Client: My target is a protein-tyrosine-phosphatase from an Actinomycetes bacterium, with this sequence: MKVAVICTGNICRSPMGEILLREAIADIPDMAQRVEVTSAGTANWHIDKPMDPRAAAALQRAGLPTDATLGAFASAELLREFGLVLVMTREHRTDVLARHPEADVLLVRELLGHGSMDVADPYFGRDEDFDTCLAMLREVTPLVVREIRRRLADPAV

The starting design is an 86-residue minibinder: MSREQENFQRLIDEISEFIEEGKISSEKELDEVLDKMQKQYEAYNGASEETDKRFEKIKEFFKEKIKNGEKKVPKEEREELLKKLF

Co-folded model of the target and the binder:
Amino acid sequence: MKVAVICTGNICRSPMGEILLREAIADIPDMAQRVEVTSAGTANWHIDKPMDPRAAAALQRAGLPTDATLGAFASAELLREFGLVLVMTREHRTDVLARHPEADVLLVRELLGHGSMDVADPYFGRDEDFDTCLAMLREVTPLVVREIRRRLADPAV
Amino acid sequence: MSREQENFQRLIDEISEFIEEGKISSEKELDEVLDKMQKQYEAYNGASEETDKRFEKIKEFFKEKIKNGEKKVPKEEREELLKKLF
Repeated sequence: MKVAVICTGNICRSPMGEILLREAIADIPDMAQRVEVTSAGTANWHIDKPMDPRAAAALQRAGLPTDATLGAFASAELLREFGLVLVMTREHRTDVLARHPEADVLLVRELLGHGSMDVADPYFGRDEDFDTCLAMLREVTPLVVREIRRRLADPAV
Repeated sequence: MSREQENFQRLIDEISEFIEEGKISSEKELDEVLDKMQKQYEAYNGASEETDKRFEKIKEFFKEKIKNGEKKVPKEEREELLKKLF
């Protein structure tokens, strides 16, 4: 199953989400063999670019790797390759579904059932705002893993 | 340099790169990208007249570059633009 984490620029939020999810899955051997994690952006701004250095620094402070995939554009063609799409905001969900109406899309913080449903873009914030973003994504990562495991056990397609 | 100055320097450098790479080739495309970036900035830092003026100065600067067919903006000119914002 190919799982994509999506934000707008694919240099801040989605690379951090990609690393968190990949690391969580790596500790689960049956999932690590069956799930491929990547990320992409709804804009074509940063194709083939690495994550923002501030996002990498936040991952390092948390003891996490910084080797997320290089930037990619979430075209309709690319979106059709994904078995599950994880988005940061309701606007991202709208954009993904407009490009691929049959996409399986999860708004990641919606899984909590409380608090903010959107993960704000830390690009224009401070270093601590990148830590806050990482914490918001870390909070939902176990719930995302559970949703992936459920889909692997009962494939609807 | 302040965090706000660093943010605007990064934005200016990215717009320059988009123009150089052909991702922005018209005033309309420039407006669309900068309007989206301003919404992202304001979602985090709030809206203000000062922010509006800064984004308008960036638009004016790059519209002139696009009008003149200037695809590459020297680092010195990008730094001078930053100074005018603050």

Where do they meet?

Consultant: Mainly at two target loops, one bearing W45, H46 and K49, the other running from A120 to R126 and including Y123 and F124. The target's helical residues R54 and D129 also take part. The binder presents its first two helices and the loop between them. Every structure and outcome here is computed, and none is measured.

Client: What does the first round, R3N+R10V, do?

Consultant: It is predicted to diminish binding. Both binder arginines sit in helix 1, R3 against the target's R126 and R10 against its R54. Removing these like-charge pairings might seem helpful, but the variant cannot be placed reliably on the target, so the cause is unclear. The starting design remains the parent sequence, the best so far.

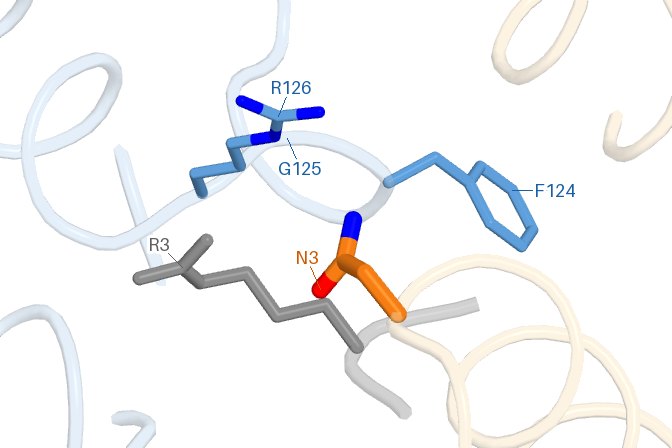
R3N near the target's F124, G125 and R126, with the old side chain gray, the new one orange and target residues blue. These views use one predicted model apiece and draw its polar contacts as dashes; the text goes by what most predictions agree on, which may be fewer bonds.

Client: What about E17L+M37L?

Consultant: The pair is predicted to be tolerated, with no real change. In helix 1, E17 gives up a salt bridge to the target's K49, which leucine only grazes. In helix 2, L37 rests against the target's W45 as methionine does, one hydrophobic side chain standing in for another. The binder's R3 also gains a hydrogen bond to the target's F124 backbone. Neither substitution is kept.

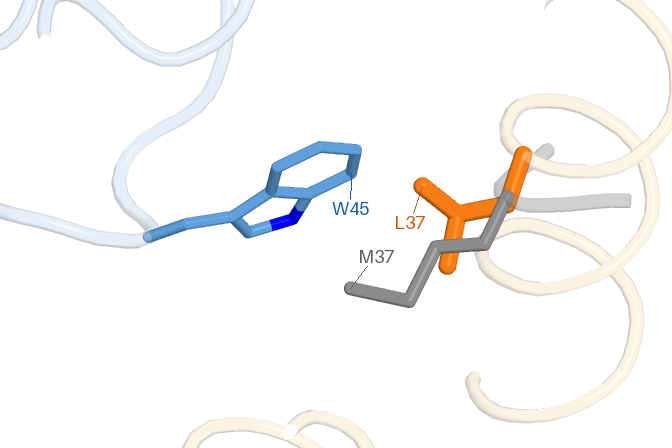
M37L beside the target's W45.

Client: And R3D+Y41V?

Consultant: That comes out behind in the prediction. Aspartate could in principle attract the target's R126, while valine in helix 2 removes a ring that touches the target's F124. No dependable bound arrangement emerges to show which matters, and the parent sequence stands.

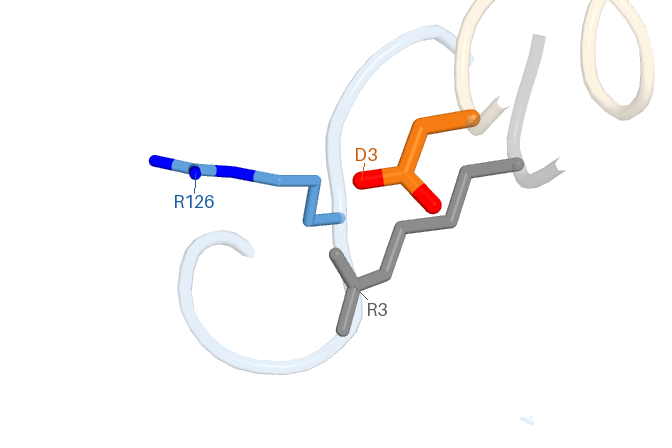
R3D beside the target's R126.

Client: How does R10T+Y41F fare?

Consultant: It underperforms in silico and is dropped. Threonine has far less reach than arginine toward the target's R54, while phenylalanine keeps the ring that meets the target's F124 but lacks the hydroxyl. The docking is again uncertain, so neither can be singled out.

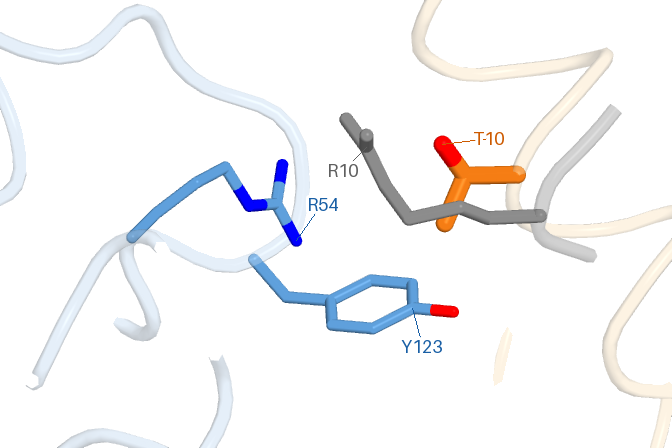
R10T near the target's R54 and Y123.

Client: What happens with R3H+M37H?

Consultant: This is predicted to boost binding greatly. H3 still lies against the target's R126, but histidine is mostly neutral, which plausibly relieves repulsion. H37 keeps methionine's contact with the target's W45 and adds F124, so its ring touches an aromatic residue from each loop. The credit cannot be divided from this round, and both enter the parent sequence.

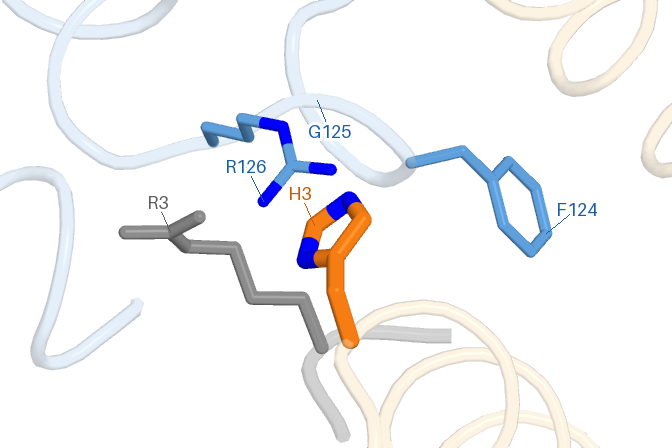
R3H near the target's F124, G125 and R126.

Client: Does Q40N make a difference?

Consultant: It comes out about level in the prediction. In the current parent sequence, Q40 of helix 2 hydrogen-bonds to the target's D121 and touches F124. The shorter asparagine keeps that bond but no longer reaches F124, and the binder's E14 loses its hydrogen bond to the target's Y123. These losses carry no evident cost, and Q40 stays.

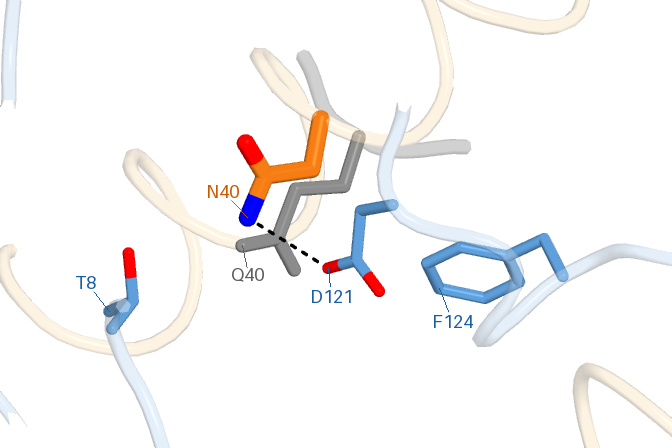
Q40N among the target's T8, D121 and F124.

Client: How about H3Y+E21L?

Consultant: The combination is computed to be unfavorable and is set aside. Tyrosine meets the target's R126 much as histidine does. At the end of helix 1, however, E21 forms a salt bridge with the target's K49, whereas leucine finds no lasting partner. Losing that charge pair is a plausible cause, though the larger ring may contribute.

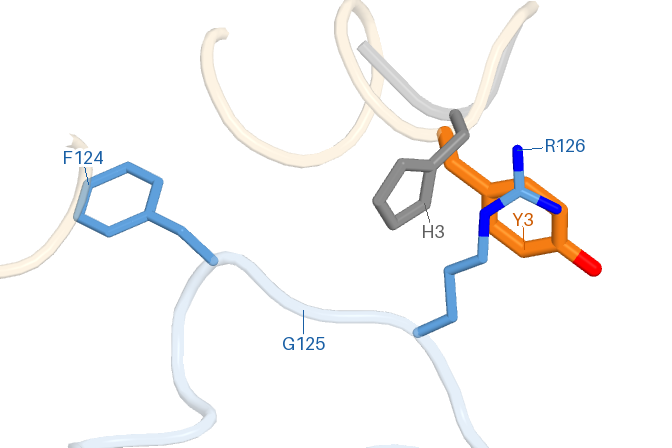
H3Y near the target's F124, G125 and R126.

Client: And E21M+H37S?

Consultant: These are predicted to be damaging, so the parent sequence holds. Methionine, like leucine, cannot form the salt bridge to the target's K49 and makes no consistent contact. The small S37 still touches the target's F124 but loses W45. Either loss could account for the result.

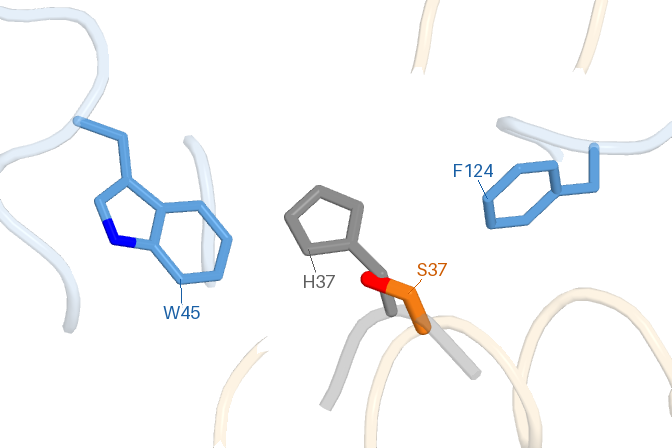
H37S with the target's W45 and F124.

Client: What does H3R+Y41F give?

Consultant: It comes out behind in the prediction and is not kept. Arginine brings a positive charge back beside the target's R126, while F41 touches the target's F124 just as tyrosine does. Renewed repulsion is a reasonable inference, but the missing hydroxyl cannot be cleared, since both variants carrying F41 fall behind.

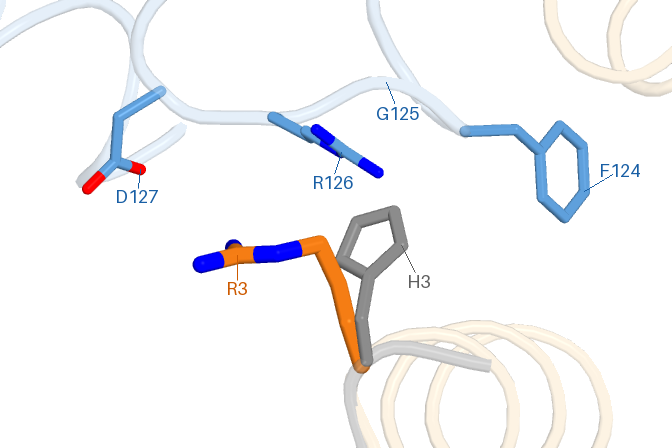
H3R near the target's F124, G125, R126 and D127.

Client: What is the effect of E14D?

Consultant: It is predicted to be advantageous, and it joins the parent sequence. From helix 1, E14 hydrogen-bonds to the target's H46 and Y123. Aspartate, one carbon shorter, keeps only the Y123 bond. Meanwhile, the binder's H3 gains contact with the target's G125, and its loop residue K23 with the target's N44. The shorter acid may let the binder settle more closely, outweighing the lost bond.

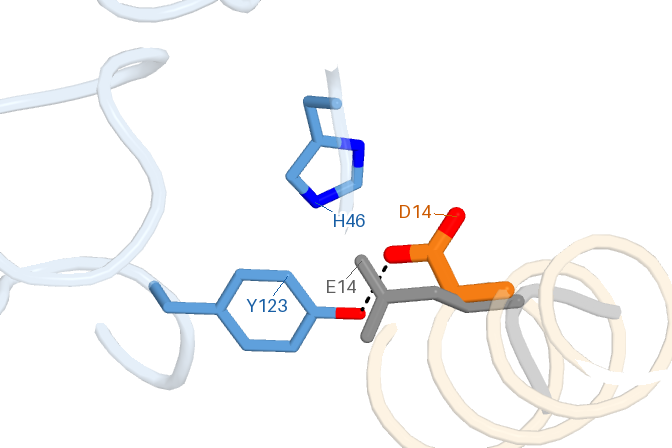
E14D with the target's H46 and Y123.

Client: And Y44V?

Consultant: It is predicted to be tolerated, with neither gain nor loss. The binder's Y44, in helix 2, spreads across the target's A120, D121, P122, G125 and D129, whereas valine merely brushes D121. Elsewhere, the binder's K23 gains a hydrogen bond to the target's W45 backbone. That may compensate, or the tyrosine may contribute less than its footprint suggests. The substitution is not adopted.

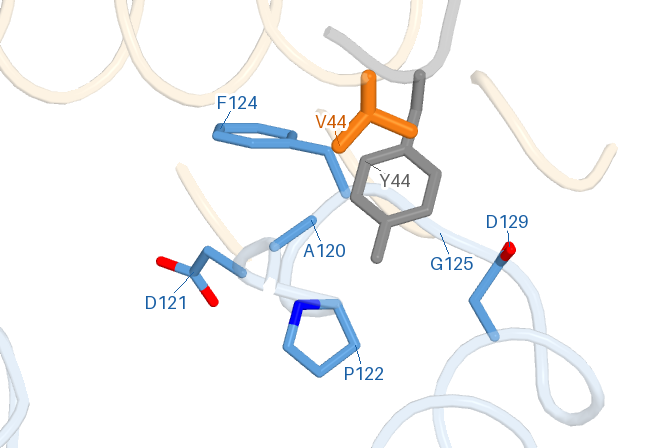
Y44V near the target's A120, D121, P122, F124, G125 and D129.

Client: What about E17Q?

Consultant: It is computed to be roughly neutral, and E17 stays. Glutamine has a similar shape but no charge, so the salt bridge to the target's K49 fades to a glancing contact. Together with the earlier leucine, this suggests the bridge is dispensable, perhaps because the binder's E21 also pairs with that lysine.

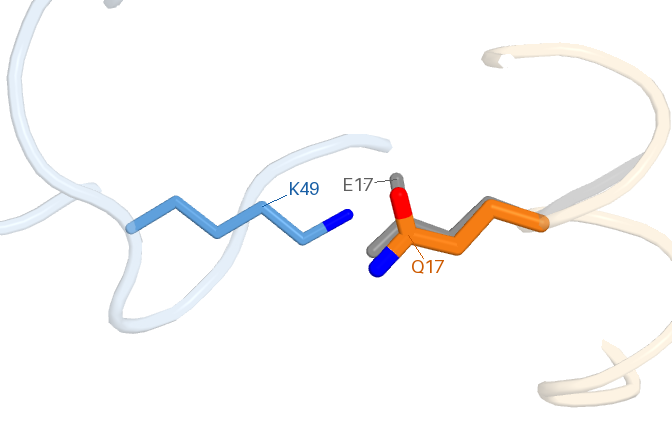
E17Q beside the target's K49.

Client: How does Q40A do?

Consultant: It outperforms the parent sequence in silico and is carried forward. Alanine gives up the hydrogen bond to the target's D121 yet still touches both D121 and F124, while the binder's K36 loses contact with the target's T8. Asparagine keeps that bond without any gain, so a snug fit from a small side chain may matter more here than polar bonding.

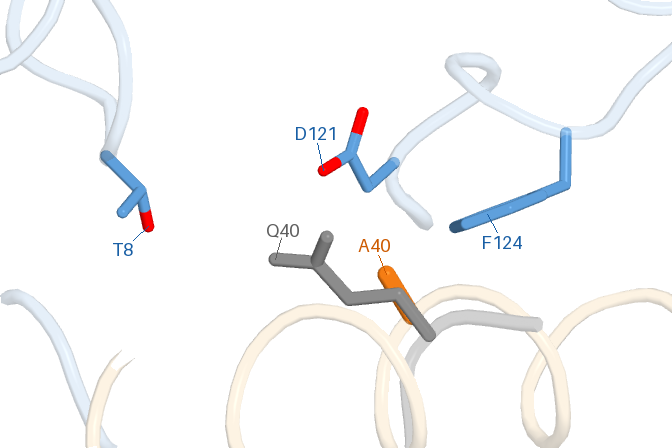
Q40A among the target's T8, D121 and F124.

Client: And L11K?

Consultant: It is predicted to be severely damaging and is discarded. L11, in helix 1, gives the target's F124 a hydrophobic surface to rest on. With lysine, there is no trustworthy model of the complex. The likely reason is the cost of burying a charge beside that ring.

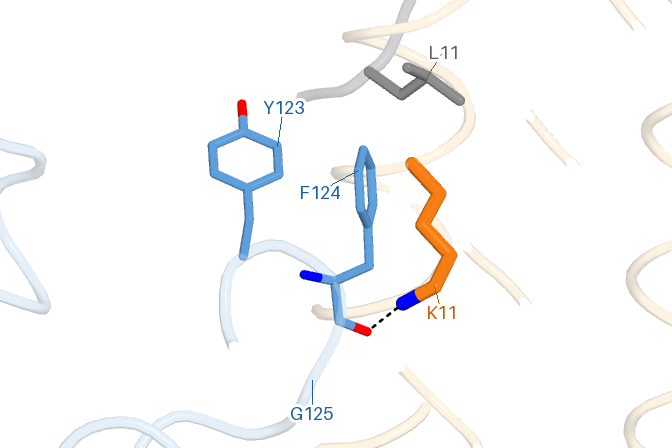
L11K near the target's Y123, F124 and G125.

Client: What comes of H3F+H37I?

Consultant: The pair is computed to be strongly unfavorable, and both histidines stay. F3 touches the target's R126 and adds G125. I37 keeps the target's W45 and F124 but loses Y123, which H37 reaches in this parent sequence. Although the binder's K23 gains contact with W45, its L11 and A40 both lose F124, and A40 also loses D121. The branched isoleucine may disturb the fit around F124, but its effect cannot be separated from phenylalanine's.

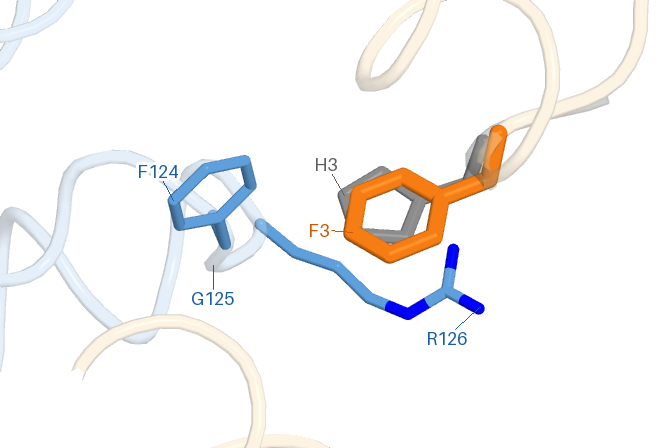
H3F near the target's F124, G125 and R126.

Client: What about E29D+Y44M?

Consultant: Together they are predicted to boost binding, and both are kept. Position 29, in helix 2, makes no persistent target contact with either acid. M44 retains the target's P122 and D129, releases A120 and D121, and picks up G125. The binder's N45 also gains a hydrogen bond to the target's F124 backbone. Flexible methionine may suit this loop better, though an indirect effect of D29 remains possible.

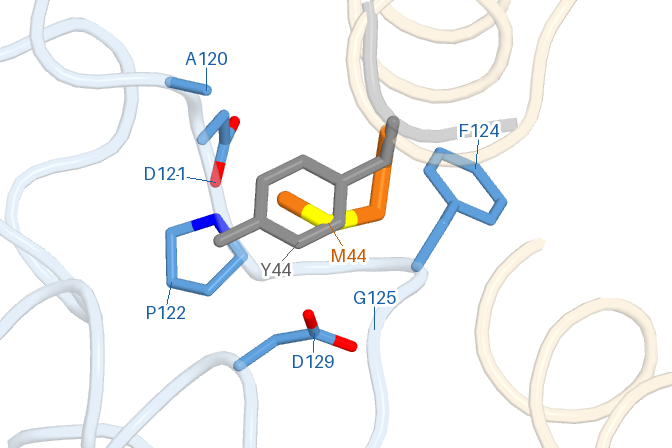
Y44M near the target's A120, D121, P122, F124, G125 and D129.

Client: Which design is best overall?

Consultant: The one carrying R3H+E14D+E29D+M37H+Q40A+Y44M. It comes out far ahead of the start in the prediction, with a confidently modelled interface. Its sequence is: MSHEQENFQRLIDDISEFIEEGKISSEKDLDEVLDKHQKAYEAMNGASEETDKRFEKIKEFFKEKIKNGEKKVPKEEREELLKKLF

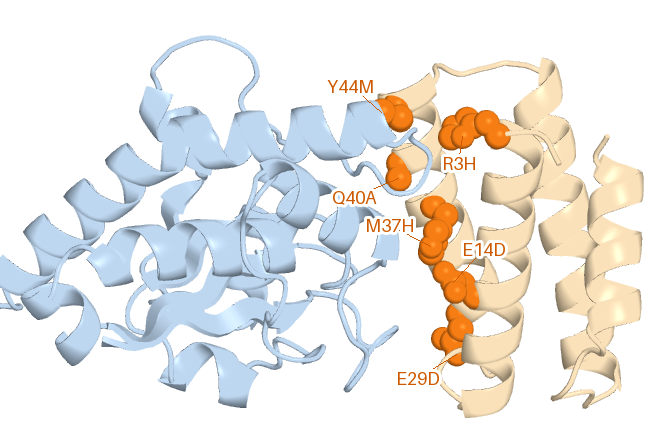
The whole final complex, with the target pale blue, the binder pale orange and side chains that differ from the start as orange spheres.

Client: So what does this target want from a binder?

Consultant: The predictions favor enclosing the target's F124 with uncharged side chains. The binder's L11, H37, A40, Y41 and, from helix 3, F55 surround the ring, while N7 and N45 hydrogen-bond to that residue's backbone. The target's W45 is a second anchor, met by the binder's F18, K23, V33, K36 and H37.

At individual binder positions, they favor a hydrophobic residue at 11, a small one at 40 and a short acid at 14 to bond with the target's Y123. Histidine is preferred at 3, beside the target's R126, and at 37, spanning both loops, though that evidence comes from paired substitutions. So does the case for glutamate at 21, opposite the target's K49, and methionine at 44. Position 17 appears permissive, and 44 needs no aromatic ring.

They argue most directly against lysine at 11. More tentatively, they discourage arginine or larger rings at 3, serine or isoleucine at 37, and removing the acid at 21. R10 and Y41 are best left alone, since every variant altering either underperforms in silico, although always alongside another substitution.